Nanobody mutations at a helix and strand site of a RelE/ParE toxin

The site posed a mixed chemical problem. Nonpolar side chains, which favor burial, lay close to acidic side chains and exposed backbone groups, which need hydrogen-bond partners when a binder displaces their water. The target was a RelE/ParE family toxin of a type II toxin-antitoxin system from Cytophagales, and the binder was a nanobody (VHH). All structures and binding effects were computed, and none was tested by experiment.

Target sequence: MYQVKLSNRASKTLEKLADGIYERLVDAIHALADNPRPSDCKKLKGQQGYRIRVGEYRVIYDIEDDQLLVFVIDVGHRREIYR

Starting nanobody: QVQLQESGGGLVQPGGSLRLSCAASGDISRIIAVGWYRQSPGKQRELVATIFSNGFPMHVYSVKGRFTISRENAKNAWYLQMNSLKPEDTGVYYCHARLTNRPSSWGQGTQVTVSS

Predicted starting complex, target first:
């Protein structure tokens, strides 16, 4: 099982969310600890890391397999992550 | 309502360890996550670690495995074990509870000072 670590930015976004989407995001991030490369993950184009989708939100994360670490870089609404 | 009381802060030498405790009372069933935040002089309050009601912990990357959040269900208590402390860890540490139907609850804070 991988350990999960958060960036300060990701933590601030999670704290703002309504309970429903917050719990769904936490569950999805928790599932990355068991499988950091689920079938719906995608490697980011032109930058480091991976992305999964949770409703209208995206989780941007990286994987350090040698340390069994998932690092959550950012969490954001798909319209805000579009850039 | 949920009340939080922190303890365990103090003065410690670099490389030392401290264990912070957070005791919760009141409407405990509303707690969906408990976190530790710190505020260094001149900086904004930042998350250190959070643990969810299902026991899943997440830590901020900058503590690099030196800090561990945990929960003792029987006592409605949460802990932050802080090892390999550095002067940069100096600050006021706050326990925070995310509650169903907000607002959140904050403790009053406990001072941690890492100095030779």

Residues were numbered sequentially along each chain, without an antibody numbering scheme. In the starting model, the binder's CDR2 loop and adjoining framework lay along the target strand containing V4, K5 and L6, and CDR2 also reached the helix bearing Y22, V26, I29 and H30. CDR1 met target Y22, while CDR3 lay near target E15, L17 and D19. Every mutation was made in the binder and compared with the working design, meaning the best sequence up to that point.

(1) M58→D replaced a CDR2 methionine that packed against target V4 and L6. The mutation was predicted to be deleterious, and the mutant could not be placed confidently on the target. Aspartate probably lacked the reach and shape to fill the methionine's space, and it also brought a charge to a nonpolar surface.

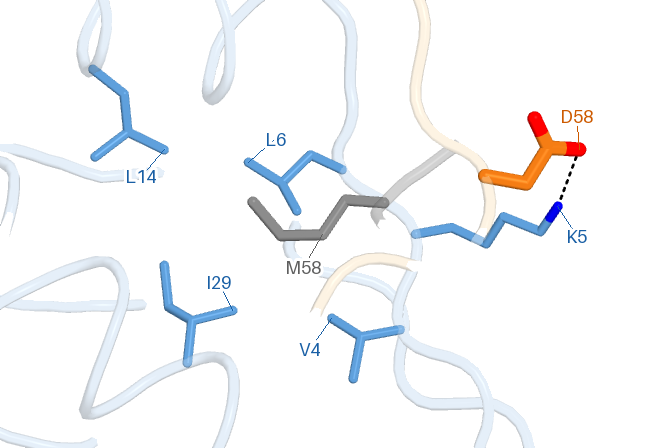
M58→D is shown near target V4, L6 and I29, with the old side chain in gray, the new one in orange and target residues in blue. The close-ups each come from a single predicted structure, whose polar contacts are dashed; the text goes by what most predictions agree on, which may be fewer bonds.

(2) H59→R altered a CDR2 residue whose backbone was hydrogen-bonded to that of target L6. This change was predicted to destabilize the complex, and no reliable binding mode emerged. Arginine can form the same backbone bond, so the original contact did not explain the loss.

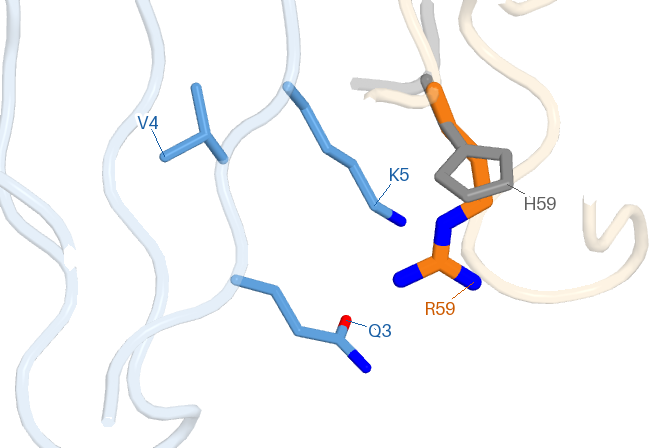
H59→R is laid onto the earlier design's pose beside target Q3, V4 and K5.

(3) H96→W enlarged a CDR3 residue that had no consistent contact with the target. The predicted effect was deleterious, and the position of the binder became uncertain. No lost contact accounted for this, although the bulky indole may have crowded neighboring binder residues.

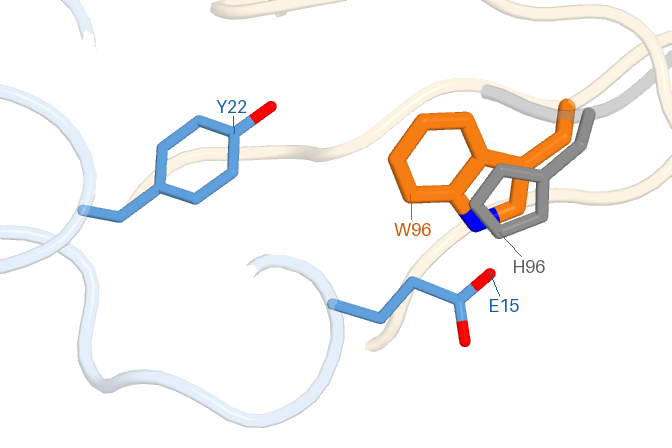
H96→W is shown with target E15 and Y22.

(4) R98→N replaced a CDR3 arginine that hydrogen-bonded to the backbone of target E15 and L17, formed a salt bridge with D19 and packed against Y22. Modeling predicted a less stable complex and gave no dependable pose. Asparagine can donate hydrogen bonds, but it presumably could not span the partners reached by the long arginine side chain and its guanidinium group.

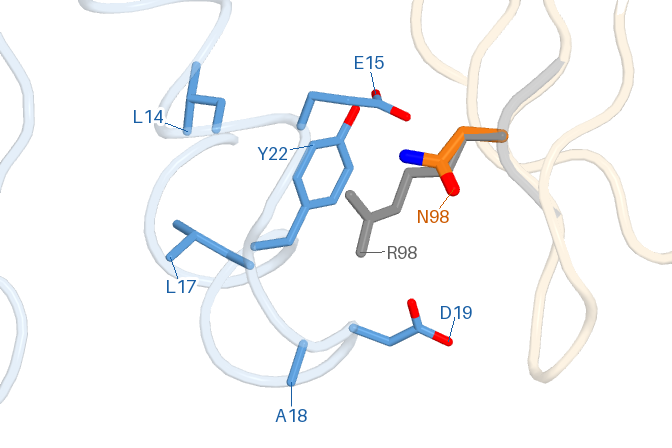
R98→N is laid onto the earlier design's pose among target E15, L17, D19 and Y22.

(5) F52→I exchanged a CDR2 ring that rested on target Y22 and V26 for a branched aliphatic side chain. The mutation was predicted to be beneficial, and this mutant became the working design. I52 retained the contact with V26 but not Y22. Elsewhere, binder I32 gained packing against target D19, and binder M58 against target V26. The smaller side chain may have let its neighbors settle closer to the target.

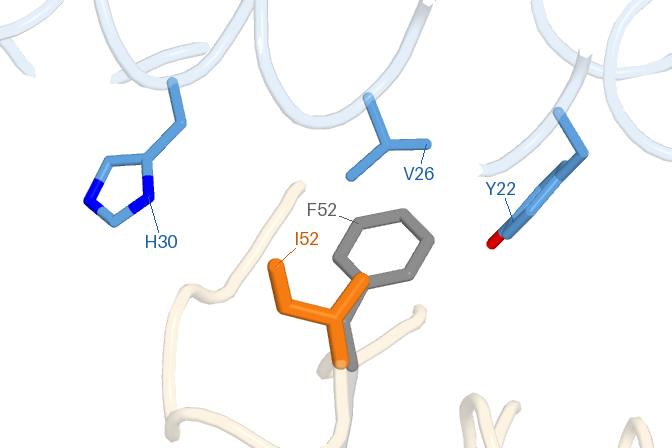
F52→I is shown with target Y22, V26 and H30.

(6) F56→R was made at a CDR2 phenylalanine that packed against target V4, I29, H30 and A33. A strongly deleterious effect was predicted, with no well-defined arrangement of the two proteins. The ring had bridged strand and helix across a mostly nonpolar patch, which a flexible, charged side chain was unlikely to cover as well.

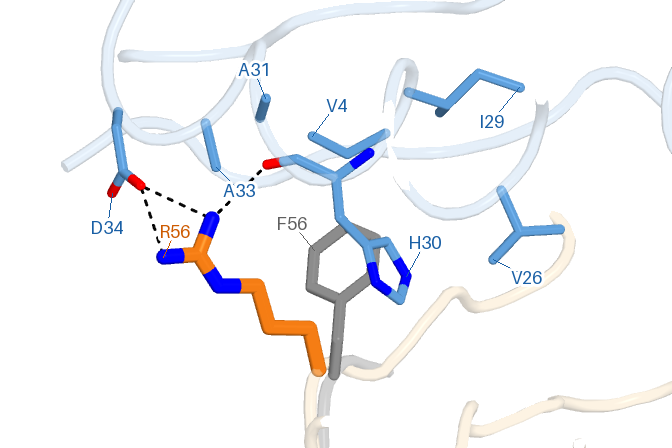
F56→R is shown with target V4, V26, I29, H30 and A33.

(7) I32→E changed a CDR1 isoleucine that lay against target D19, Y22 and E23. The complex was predicted to be greatly destabilized, and the mutant had no trustworthy pose. Glutamate would have placed a negative charge near two target carboxylates while removing nonpolar packing on the tyrosine, and either effect could have contributed.

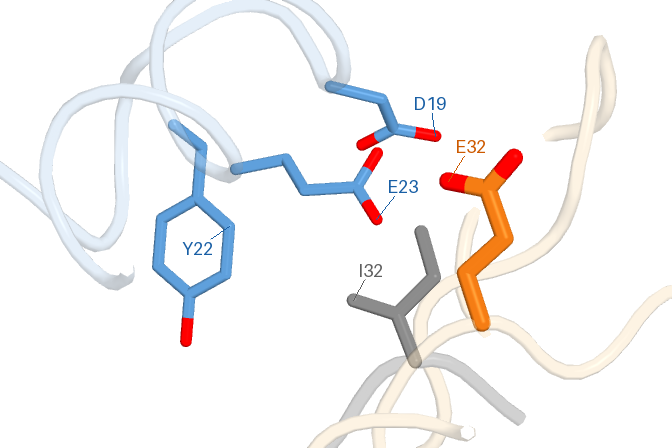
I32→E is shown with target D19, Y22 and E23.

(8) F56→L substituted an aliphatic side chain for the ring that contacted target V4, I29, H30 and A33. It was predicted to be highly deleterious, and the modeling did not settle on a binding mode. Together with the arginine mutant, this suggested that hydrophobicity alone was insufficient and that the patch favored the size and flat face of phenylalanine.

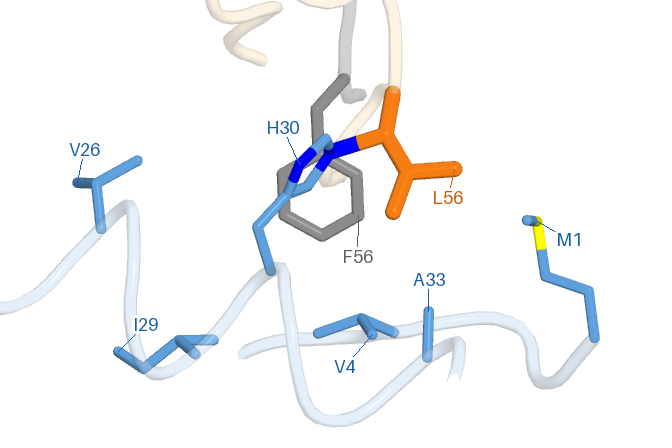
F56→L is shown with target V4, V26, I29, H30 and A33.

(9) L99→Y replaced a CDR3 leucine that only grazed target D19. This mutation was predicted to stabilize the complex and joined F52→I in the working design. Y99 also made only marginal contact with D19, but binder framework residue Y37 gained a hydrogen bond to target E15. The benefit may therefore have been indirect, perhaps through a shift in CDR3, since the contacts of residue 99 did not explain it.

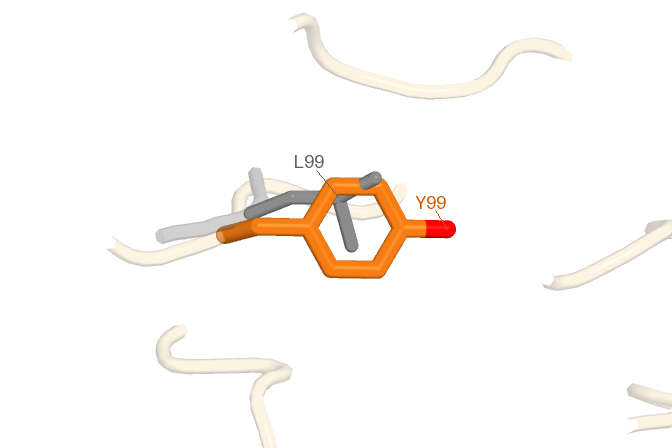
L99→Y is shown with no target residue close enough to be drawn.

(10) R98→M put an uncharged chain of similar length in place of the arginine that engaged target E15, L17, D19 and Y22. The prediction was a large destabilization, and no confident placement was obtained. Methionine might have packed on the tyrosine, but it could provide neither the salt bridge nor the hydrogen bonds to the target backbone.

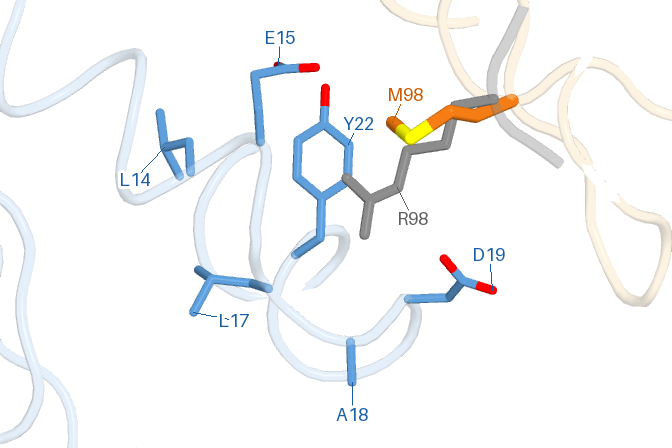
R98→M is laid onto the earlier design's pose among target E15, L17, D19 and Y22.

(11) F56→L was examined again, now in the presence of Y99, with the phenylalanine still contacting target V4, I29, H30 and A33. As before, it was predicted to be strongly deleterious and left the pose unresolved. The change in CDR3 apparently did not compensate for the loss of the ring in CDR2.

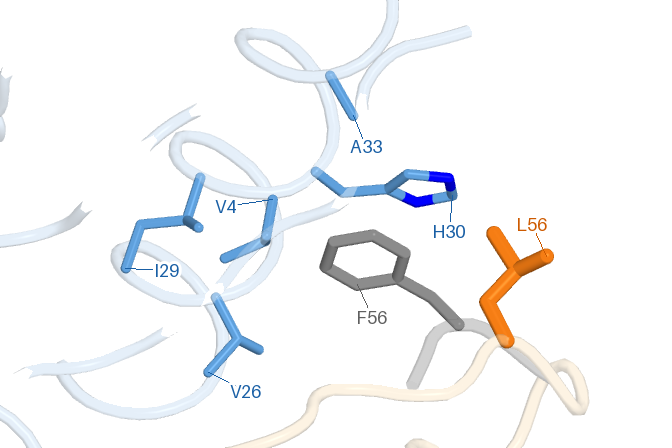
F56→L is laid onto the earlier design's pose near target V4, V26, I29, H30 and A33.

(12) R98→Y introduced an aromatic residue where arginine bonded to target E15, L17 and D19 and rested on Y22. It was predicted to destabilize the complex severely, and no credible binding geometry was found. A rigid, neutral ring with one hydroxyl probably could not reproduce the charged hydrogen-bond network.

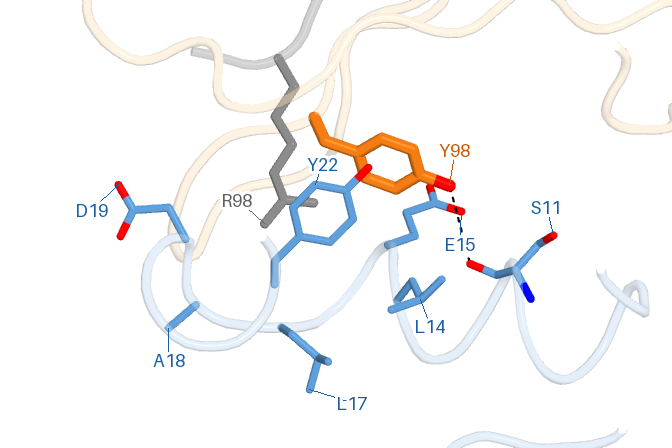
R98→Y is shown with target E15, L17, D19 and Y22.

(13) R98→P placed a cyclic residue at the same position, where arginine reached the target's E15 and L17 backbone and its D19 and Y22 side chains. The predicted effect was again highly deleterious, with the binder's orientation left in doubt. Proline offered no hydrogen-bond donor or charge and may also have distorted CDR3.

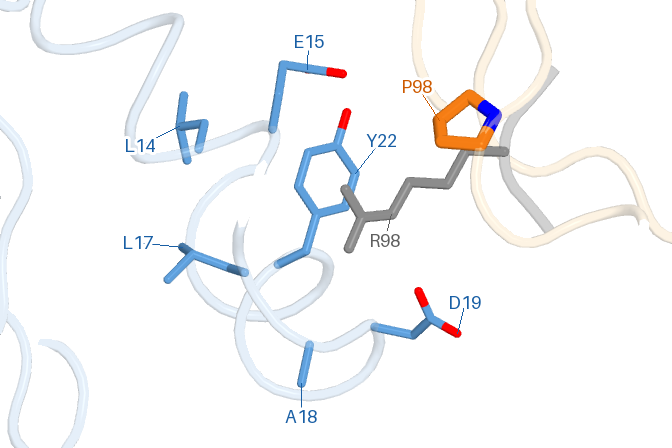
R98→P is laid onto the earlier design's pose among target E15, L17, D19 and Y22.

(14) R98→K exchanged one basic residue for another at the contact with target E15, L17, D19 and Y22. This mutation was predicted to be strongly deleterious, and it yielded no reliable pose. Positive charge alone thus seemed inadequate. All the replacements at this position lacked the planar guanidinium group, whose several donors can serve backbone carbonyls and a carboxylate at once.

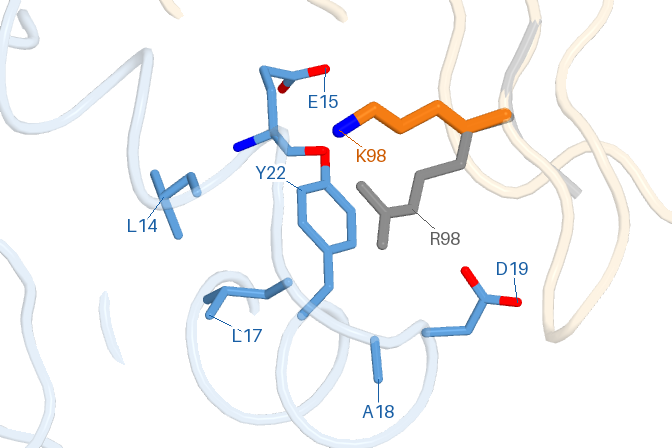
R98→K is laid onto the earlier design's pose among target E15, L17, D19 and Y22.

(15) T50→S removed a methyl group from a CDR2 residue that only brushed target Y22. A marked destabilization of the complex was predicted, and the mutant could not be positioned with confidence. So light a contact did not account for an effect of this size. The branched threonine may have supported the binder's own local structure.

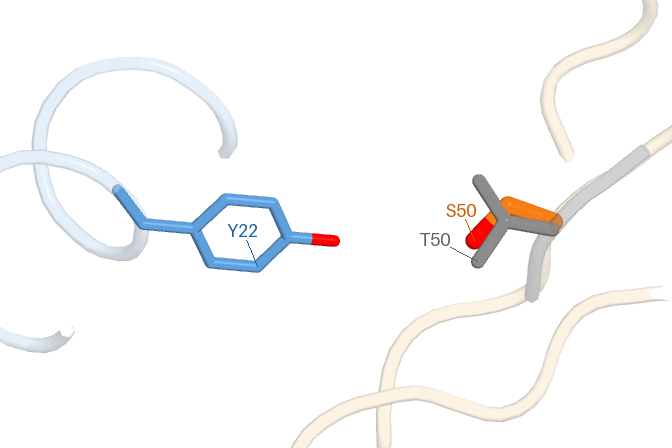
T50→S is shown with target Y22.

(16) M58→L replaced the methionine, which by then packed against target V4, L6 and V26, with another nonpolar residue. The change was predicted to be highly deleterious, and no convincing pose remained. Because both aspartate and leucine fared poorly, the fit probably depended on the long, flexible, unbranched chain of methionine as well as on its nonpolar character.

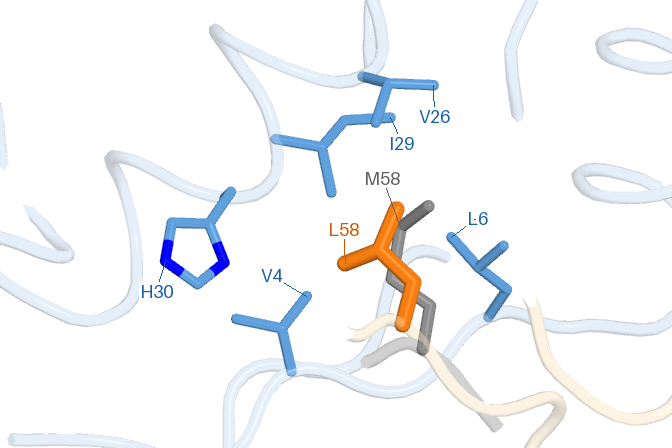
M58→L is shown with target V4, L6, V26 and I29.

(17) P57→T changed a CDR2 proline that made no persistent contact with the target. The mutation was predicted to be beneficial and was retained in the working design. T57 made only slight contact with target V4. Binder F56 gained packing against target V26, while binder N54 lost a hydrogen bond to target H30. Removing the proline's backbone constraint may have allowed the adjacent phenylalanine to seat more fully.

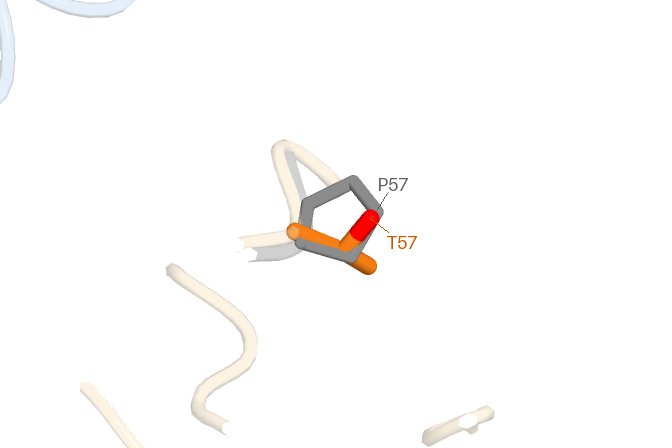
P57→T is shown with no target residue close enough to be drawn.

The best design overall carried F52→I + P57→T + L99→Y. It was predicted to form a far more favorable complex than the starting nanobody, and its interface was modeled with confidence.

Final nanobody: QVQLQESGGGLVQPGGSLRLSCAASGDISRIIAVGWYRQSPGKQRELVATIISNGFTMHVYSVKGRFTISRENAKNAWYLQMNSLKPEDTGVYYCHARYTNRPSSWGQGTQVTVSS

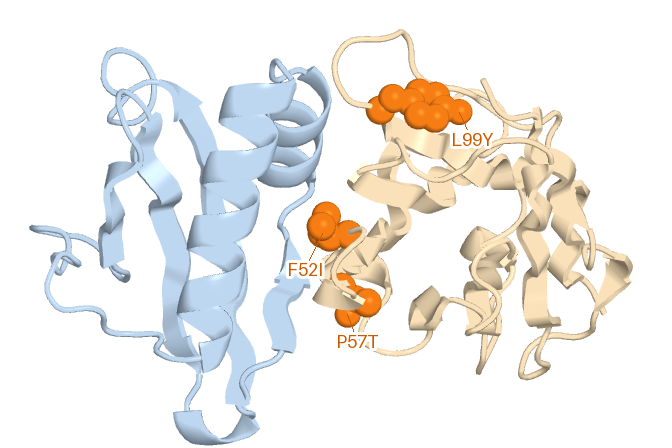
The final complex is shown with the target in pale blue, the binder in pale orange and the side chains that differ from the start as orange spheres.

Taken together, the predictions favored a closely fitted nonpolar core in CDR2. In the final model, binder F56 covered target V4, V26, I29 and H30, binder M58 lay against V4, L6 and V26, and binder I52 rested on V26. The preferred side chains were an aromatic ring at 56, methionine at 58 and isoleucine over phenylalanine at 52. Alongside this core, binder H59 paired with the backbone of target V4 and L6, while binder Y61 bonded to the backbone of L6 and packed against K5 and F71.

At the acidic end of the site, the predictions favored arginine at binder position 98, linking the target's E15 and L17 backbone with D19 and Y22. Nonpolar I32 and A33 of the binder also packed on target Y22. Binder N101 added a backbone hydrogen bond to target D19, and binder Y37 and L47 rested against target E15 and S11, respectively.

The models argued against charge at binder positions 56 and 58, an acidic residue at 32, and even conservative replacement of F56, M58 or R98. Sparse side-chain contact did not make a position safe to change, since T50→S, H59→R and H96→W were all predicted to be deleterious. The predictions instead favored keeping the main contact residues intact, with threonine at 57 and tyrosine at 99 beside them, where the benefit was probably indirect.